User: How does a nanobody grip a helical surface where small alanines, which offer little to bury, sit among polar and charged side chains? The target is the enamine deaminase RidA from Burkholderiales.

Target: MQIADFPLPFSRAPYSRVMFDEDWVFVSGTIGMDYTARKLAPTVQEQTRLMLANIASYLAAADARLEHIVNYTLIIDNAEHVGAVIDTLADELPCKPTGTAMIAGIAYPGAHVEMQVIARKPAVRS

Starting nanobody: QVQLQESGGGLVQAGGSLRLSCAASGHISRLDFFGWFRQAPGKEREFVGAINSVNGIASYADSVKDRFTISRDNAKNTVYLEMNNLKPEDTAVYYCAALRGYKGRVRRADDYDYWGQGTQVTVSS

This is the structural model for those sequences.
């Protein structure tokens, strides 16, 4: 499997941002961070949108896109944020993959949402 | 309804640098990816790199990695390709392209919705 280098939220993170082969793409838990500014987006909704944009870029490095996601693990820091996260994903995620959503602490301070995804690349034909 | 205009091409000696600009105008909302492609005489267009306009994350073809940098200026609706340590094999017409939404594969030229006219880059030895 191949990897693509991208910034991680922790300087000595023991994981890859994305790993892929010709069929599968694995994206580590991703948060709504602007890595140029090194800042989280200010609201739950904005963190969710930026998180999806980040995932889209990581999938693009593997020649995949958001609609190729087949499974996700979604972590939300607090139950009061569930509505905002779910509504934003319903608007912006162009597919309905299998997945798990949970309420749990997120390792990066101030992150309200984190998502890990698995995508399957379509068969090559054109 | 979308116009992309490249500028900044020219003649440069090997080892030199150039910066290309791509100014976007018209109905530019939700142009999520901007790509740079190039085409040398007698060859097919080849992917150079792309940038996600939302998060600023760029990706590159292996042949230009570590020499080329893509950046953006959202206030000017402009994307840049900064080319360093240029080689004669970099000689080509360079095209800017834009992809609306996340619907296409960013490395595939045929998936891009909008194209600029191209700008010539010539690298002399």
């Amino acid at each position: 499997m191949q990897i693509a280098d991208f910034p991680l939220p922790f300087s000595r993170a023991p994981y890859s941002r994305v790993m892929f082969d010709e069929d599968w793409v694995f994206v580590s838990g991703t948060i709504g961070m602007d890595y140029t500014a090194r800042k989280l987006a200010p609201t739950v909704q904005e963190q969710t949108r930026l998180m999806l944009a980040n995932i889209a870029s990581y999938l693009a490095a593997a020649d995949a896109r958001l609609e190729h996601i087949v499974n996700y693990t979604l972590i939300i820091d607090n139950a009061e944020h569930v509505g905002a996260v779910i509504d934003t994903l319903a608007d912006e995620l162009p597919c309905k993959p299998t997945g798990t959503a949970m309420i749990a602490g997120i390792a990066y301070p101030g992150a309200h949402v984190e998502m890990q995804v698995i995508a399957r690349k379509p068969a090559v034909r054109s | 309804q979308v116009q992309l205009q490249e500028s900044g091409g020219g003649l440069v000696q090997a080892g030199g640098s150039l910066r290309l600009s791509c100014a976007a105008s018209g109905h530019i909302s939700r142009l999520d990816f901007f790509g740079w492609f190039r085409q040398a005489p007698g060859k097919e267009r080849e992917f150079v790199g792309a940038i996600n306009s939302v998060n600023g994350i760029a990706s590159y073809a292996d042949s230009v990695k570590d020499r080329f940098t893509i950046s953006r200026d959202n206030a000017k609706n402009t994307v840049y390709l900064e080319m360093n340590n240029l080689k004669p094999e970099d000689t080509a017409v360079y095209y800017c392209a834009a992809l609306r939404g996340y619907k296409g594969r960013v490395r595939r030229a045929d998936d891009y919705d909008y194209w600029g006219q191209g700008t010539q880059v010539t690298v002399s030895s």

Reply: It needs to combine close fit with suitable partners for the polar groups. Every structure and outcome here is a computer prediction, with no laboratory measurement behind it. Numbering is sequential along each chain, not by an antibody scheme, and each mutant is compared with the parent, the best design so far.

User: If we introduce D111->E in the binder, should we expect improvement?

Reply: D111, in CDR3, has no stable target contact. Yes, improvement is expected, and this mutant becomes the parent. E111 forms a salt bridge with target R65, probably because the extra methylene gives the carboxylate enough reach. Binder R105 also gains contact with target A64.

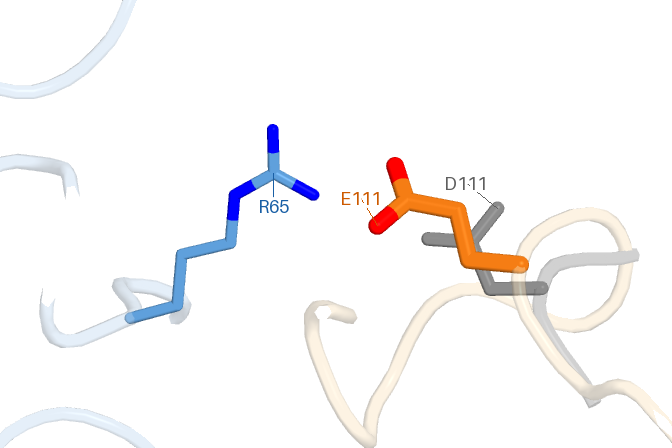
D111->E beside target R65, with the old side chain gray, the new one orange and target residues blue. The close-ups each come from a single predicted structure, whose polar contacts are dashed; the text counts only contacts that most of the models share.

User: Say whether N52->G hurts or helps.

Reply: N52, in CDR2, hydrogen-bonds to target S57 and the backbone of target A53. The substitution hurts predicted binding badly. Glycine keeps neither bond, and new contacts elsewhere, including a salt bridge from binder K65 to target D5, apparently cannot compensate.

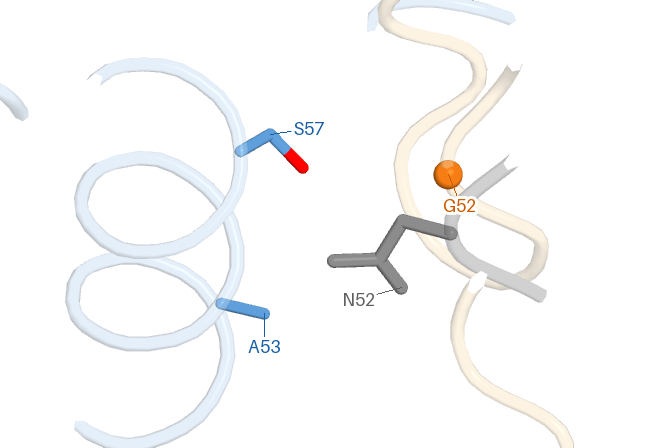
N52->G with target A53 and S57.

User: Does I57->Y improve binding?

Reply: Binder I57, in CDR2, rests against target F6, S57 and Y58. No, predicted binding is far worse. The mutant cannot be placed reliably, perhaps because the ring is too large for that space.

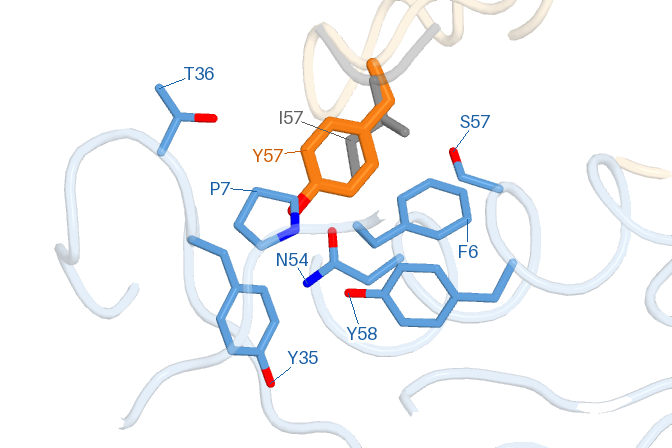
I57->Y among target residues including F6, S57 and Y58.

User: Label N52->I as gain, loss or neutral.

Reply: The parent's N52 bonds to target A53 and S57. This is a large predicted loss, with no dependable binding geometry. Isoleucine is similar in size, but its branched hydrocarbon side chain cannot hydrogen-bond, which may explain the result.

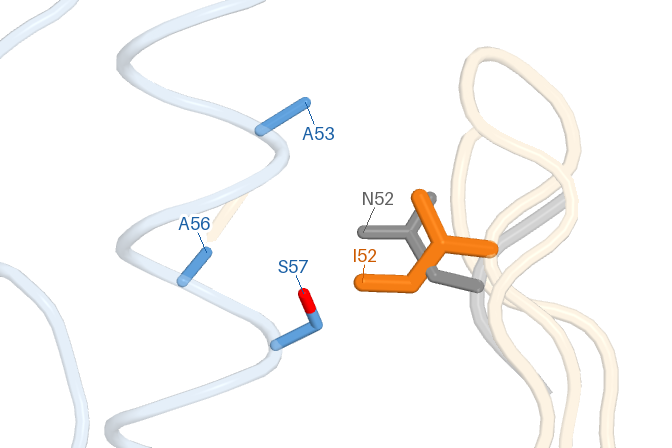
N52->I with target A53, A56 and S57.

User: Should I be worried or hopeful about Y102->W?

Reply: Y102, in CDR3, lies against target A53, A56 and L66. Binding is predicted to worsen. Tryptophan keeps those contacts, but binder R105 leaves target H68 and binder R108 loses its salt bridge to target D63. The larger ring may displace the rest of the loop.

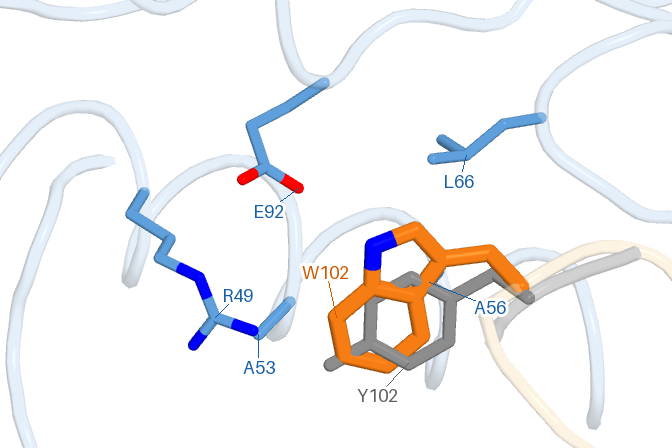
Y102->W with target R49, A53, A56, L66 and E92.

User: With D32->N, should we expect a better binder?

Reply: D32, in CDR1, makes no lasting contact with the target. Yes, a gain is expected, and it is carried forward alongside D111->E. N32 makes no lasting contact either, so the contacts do not explain the benefit of removing this charge.

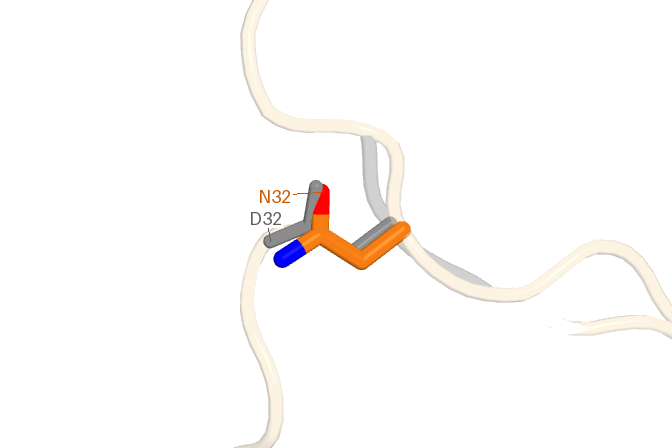
D32->N, with no target residue near enough to draw.

User: Tell me whether Y102->V helps or hurts.

Reply: Y102 still meets target A53, A56 and L66. Valine is predicted to hurt greatly, leaving the complex uncertain. It is probably too short to span the surface that the ring covers.

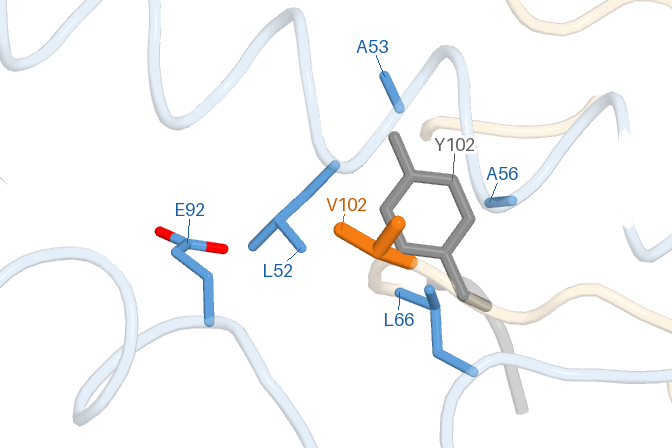
Y102->V with target L52, A53, A56, L66 and E92.

User: Does G104->W strengthen binding?

Reply: G104, in CDR3, only grazes target R65. No, modelled binding is much worse, and no reliable arrangement emerges. The loop may need glycine's small size or its backbone freedom.

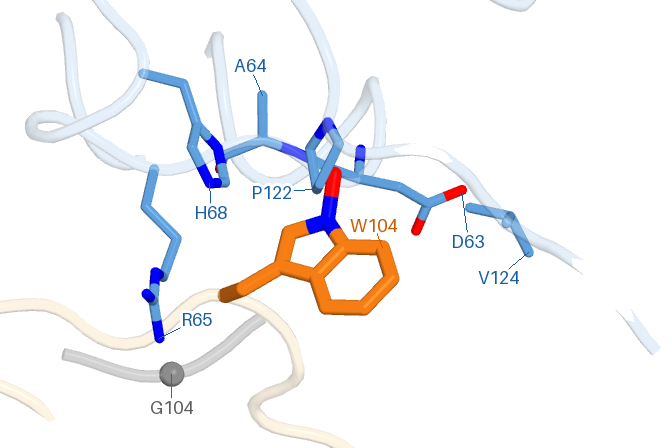
G104->W near target residues including D63, R65 and H68.

User: Is E111->M a gain, a loss or neutral?

Reply: In the current parent, E111 makes only slight contact with target R65. The prediction is a large loss. Methionine finds no steady partner and the binder shifts, gaining contact with target L50 while binder F33 leaves target A56 and A60. Negative charge near that arginine seems useful even without a firm salt bridge.

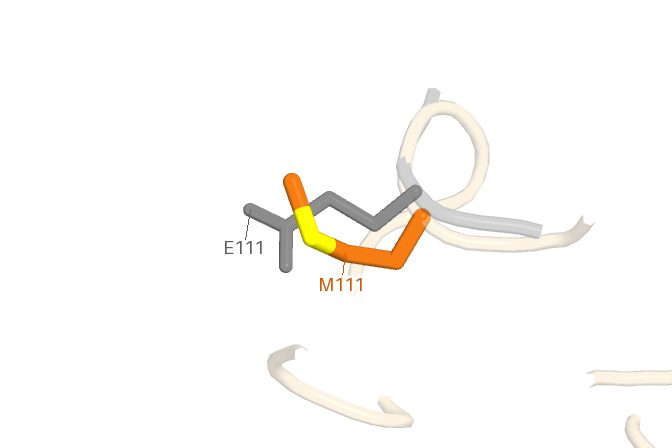
E111->M, with the old binder laid onto the new pose and no target residue close enough to draw.

User: Is V106->F cause for concern or for optimism?

Reply: V106, in CDR3, sits against target A60. Concern, as binding is predicted to worsen sharply. Phenylalanine still touches that alanine, but binder F33 loses target A56 and A60, and binder I57 loses target Y58. The added bulk may prop these residues away from the helix.

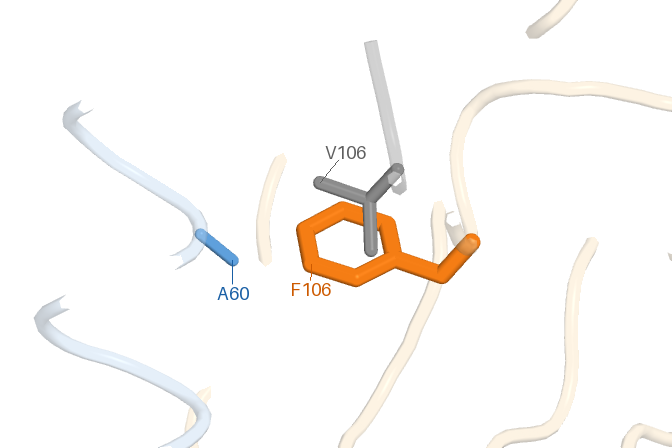
V106->F beside target A60.

User: If we make R108->N, is improvement expected?

Reply: R108, in CDR3, forms a salt bridge with target D63. No, expect a steep decline. Asparagine has no stable partner, presumably lacking both the reach and the charge, and binder F33, I57 and R105 also lose packing contacts.

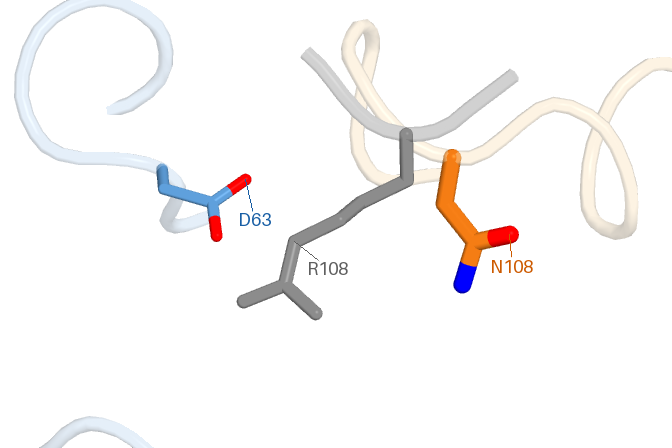
R108->N beside target D63.

User: Would L99->G hurt or help?

Reply: L99, in CDR3, has no persistent target contact. The substitution hurts severely in the prediction, and the binder's placement becomes uncertain. Contacts do not explain this, though leucine may support the loop from within.

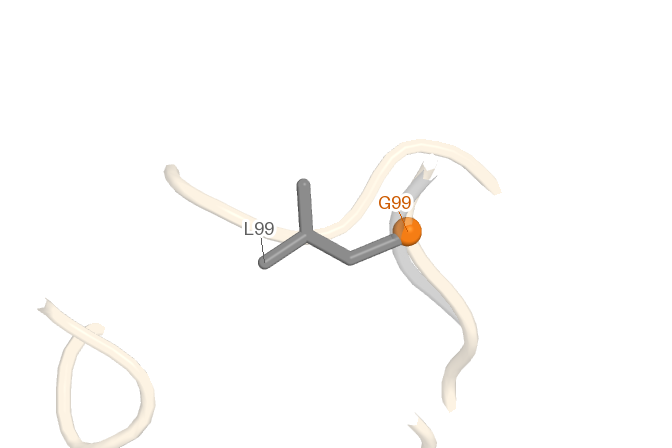
L99->G, with the mutant laid onto the parent's pose and no target residue close enough to draw.

User: Does K103->Y improve binding?

Reply: K103, in CDR3, hydrogen-bonds through its backbone to target R65. Yes, predicted binding improves, making this the new parent. Tyrosine lies against that arginine, plausibly a better neighbor for it than another positive charge. The binder also shifts: its R30, V54 and Y102 gain contact with target E92, L50 and R49, respectively. Meanwhile, binder F33 leaves target A56 and A60, and binder I57 leaves target F6.

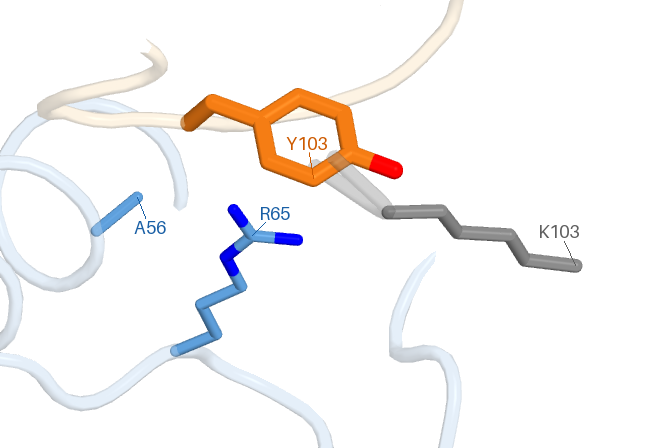
K103->Y with target A56 and R65, the old binder laid onto the new pose.

User: Classify N52->Y as gain, loss or neutral.

Reply: N52 retains its bonds to target A53 and S57 in the new parent. This is a heavy predicted loss, with no trustworthy complex. Tyrosine's hydroxyl probably sits too far out to replace the compact amide.

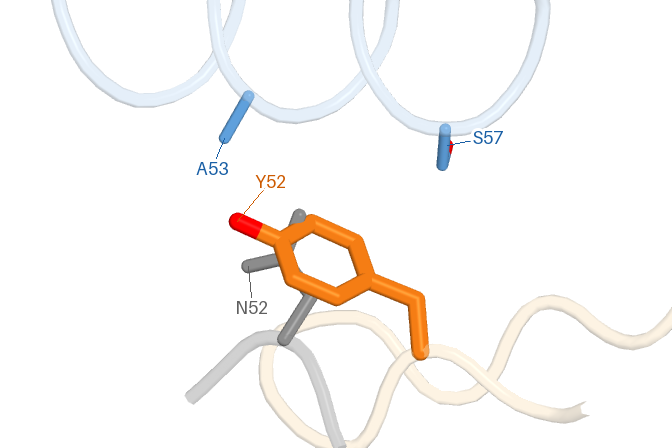
N52->Y with target A53 and S57.

User: Should N52->R worry me or encourage me?

Reply: It replaces the same amide bonded to target A53 and S57. Binding is predicted to become far worse, with no settled placement. Arginine can donate hydrogen bonds, but is likely too long to make them here.

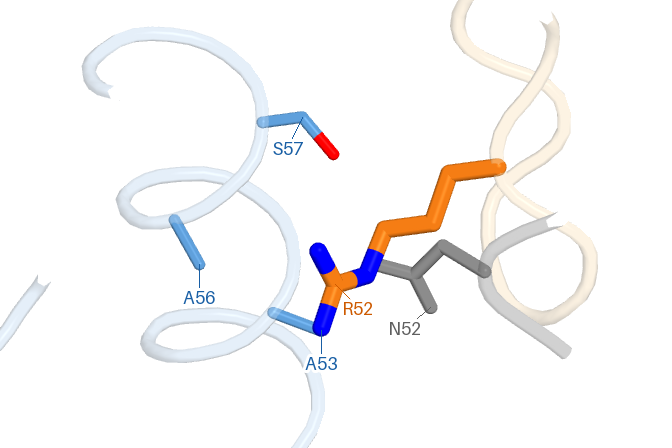
N52->R with target A53, A56 and S57.

User: Should we expect G104->T to improve the binder?

Reply: G104 now lightly brushes target A56, S57 and A60. No, expect a large decline. The binding geometry becomes uncertain, as with tryptophan, suggesting that even a modest side chain crowds the helix or strains the loop.

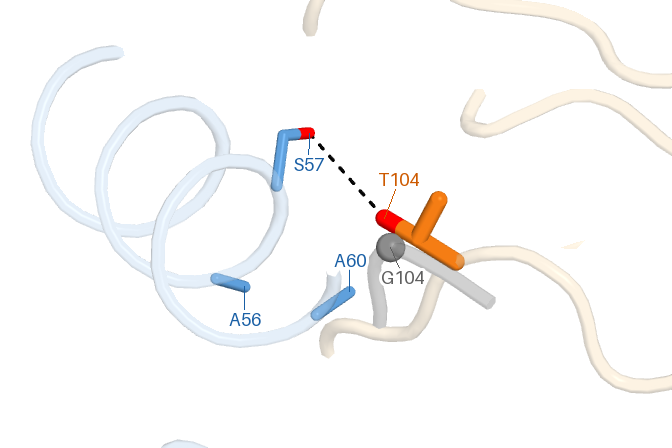
G104->T with target A56, S57 and A60.

User: Say whether N55->Q helps or hurts.

Reply: Binder N55, in CDR2, hydrogen-bonds to target N54, S57 and the A53 backbone. It hurts predicted binding greatly. Glutamine keeps the bonds to target N54 and S57 but merely touches A53, and binder N52 loses its hydrogen bonds. The extra methylene seems to upset the spacing of the whole network.

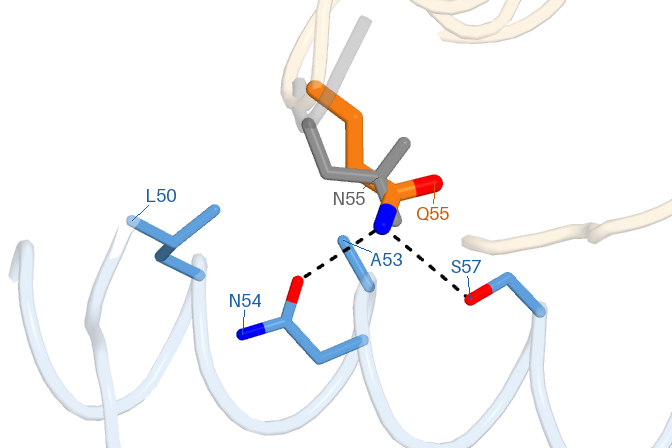
N55->Q with target L50, A53, N54 and S57.

User: Does V106->P make binding better?

Reply: In this parent, V106 just skims target R65. No, computed binding is far worse, and the complex is poorly defined. Proline may force an unsuitable backbone shape on CDR3.

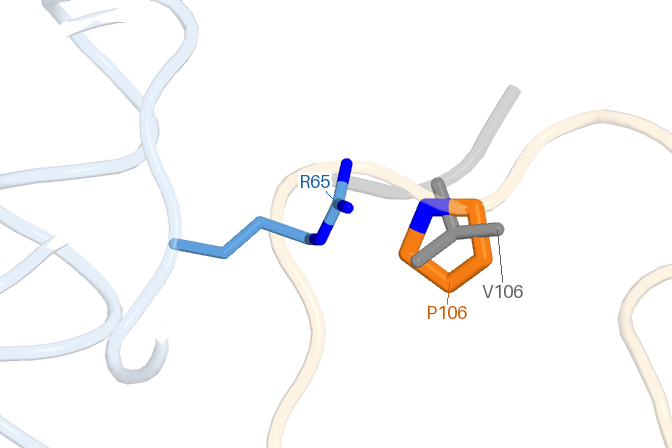
V106->P beside target R65.

User: Which design is best overall, and what does this target want?

Reply: The best is D32->N/K103->Y/D111->E, which has a confidently modelled interface and is predicted to bind far better than the start.

Final nanobody: QVQLQESGGGLVQAGGSLRLSCAASGHISRLNFFGWFRQAPGKEREFVGAINSVNGIASYADSVKDRFTISRDNAKNTVYLEMNNLKPEDTAVYYCAALRGYYGRVRRADEYDYWGQGTQVTVSS

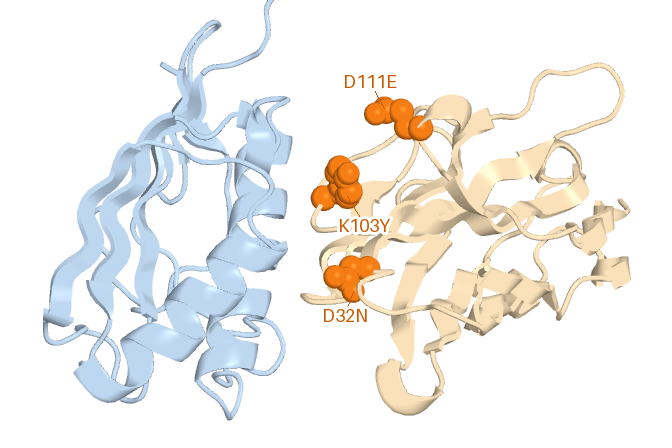
The final complex, with the target pale blue, the binder pale orange and side chains that differ from the start as orange spheres.

The predictions favor short amides at binder N52 and N55, which together bond to target A53, N54 and S57, while binder V54 covers target L50 and A53. They favor tyrosine at binder 102, which contacts target R49, L52, A53 and L66 and hydrogen-bonds to E92, also touched by binder R30.

Around target R65, they prefer the binder's aromatic Y103 and long, acidic E111. Target D63 pairs with a binder arginine, R108 earlier and R105 in the final complex, so both look worth keeping. Away from direct contact, the binder fares better with neutral N32 and with L99 retained.

In the binder, the predictions argue against resizing the CDR2 amides or Y102, putting aromatic bulk at 57 or 106, adding a side chain at G104, introducing proline at 106, and removing the charge at 108 or 111.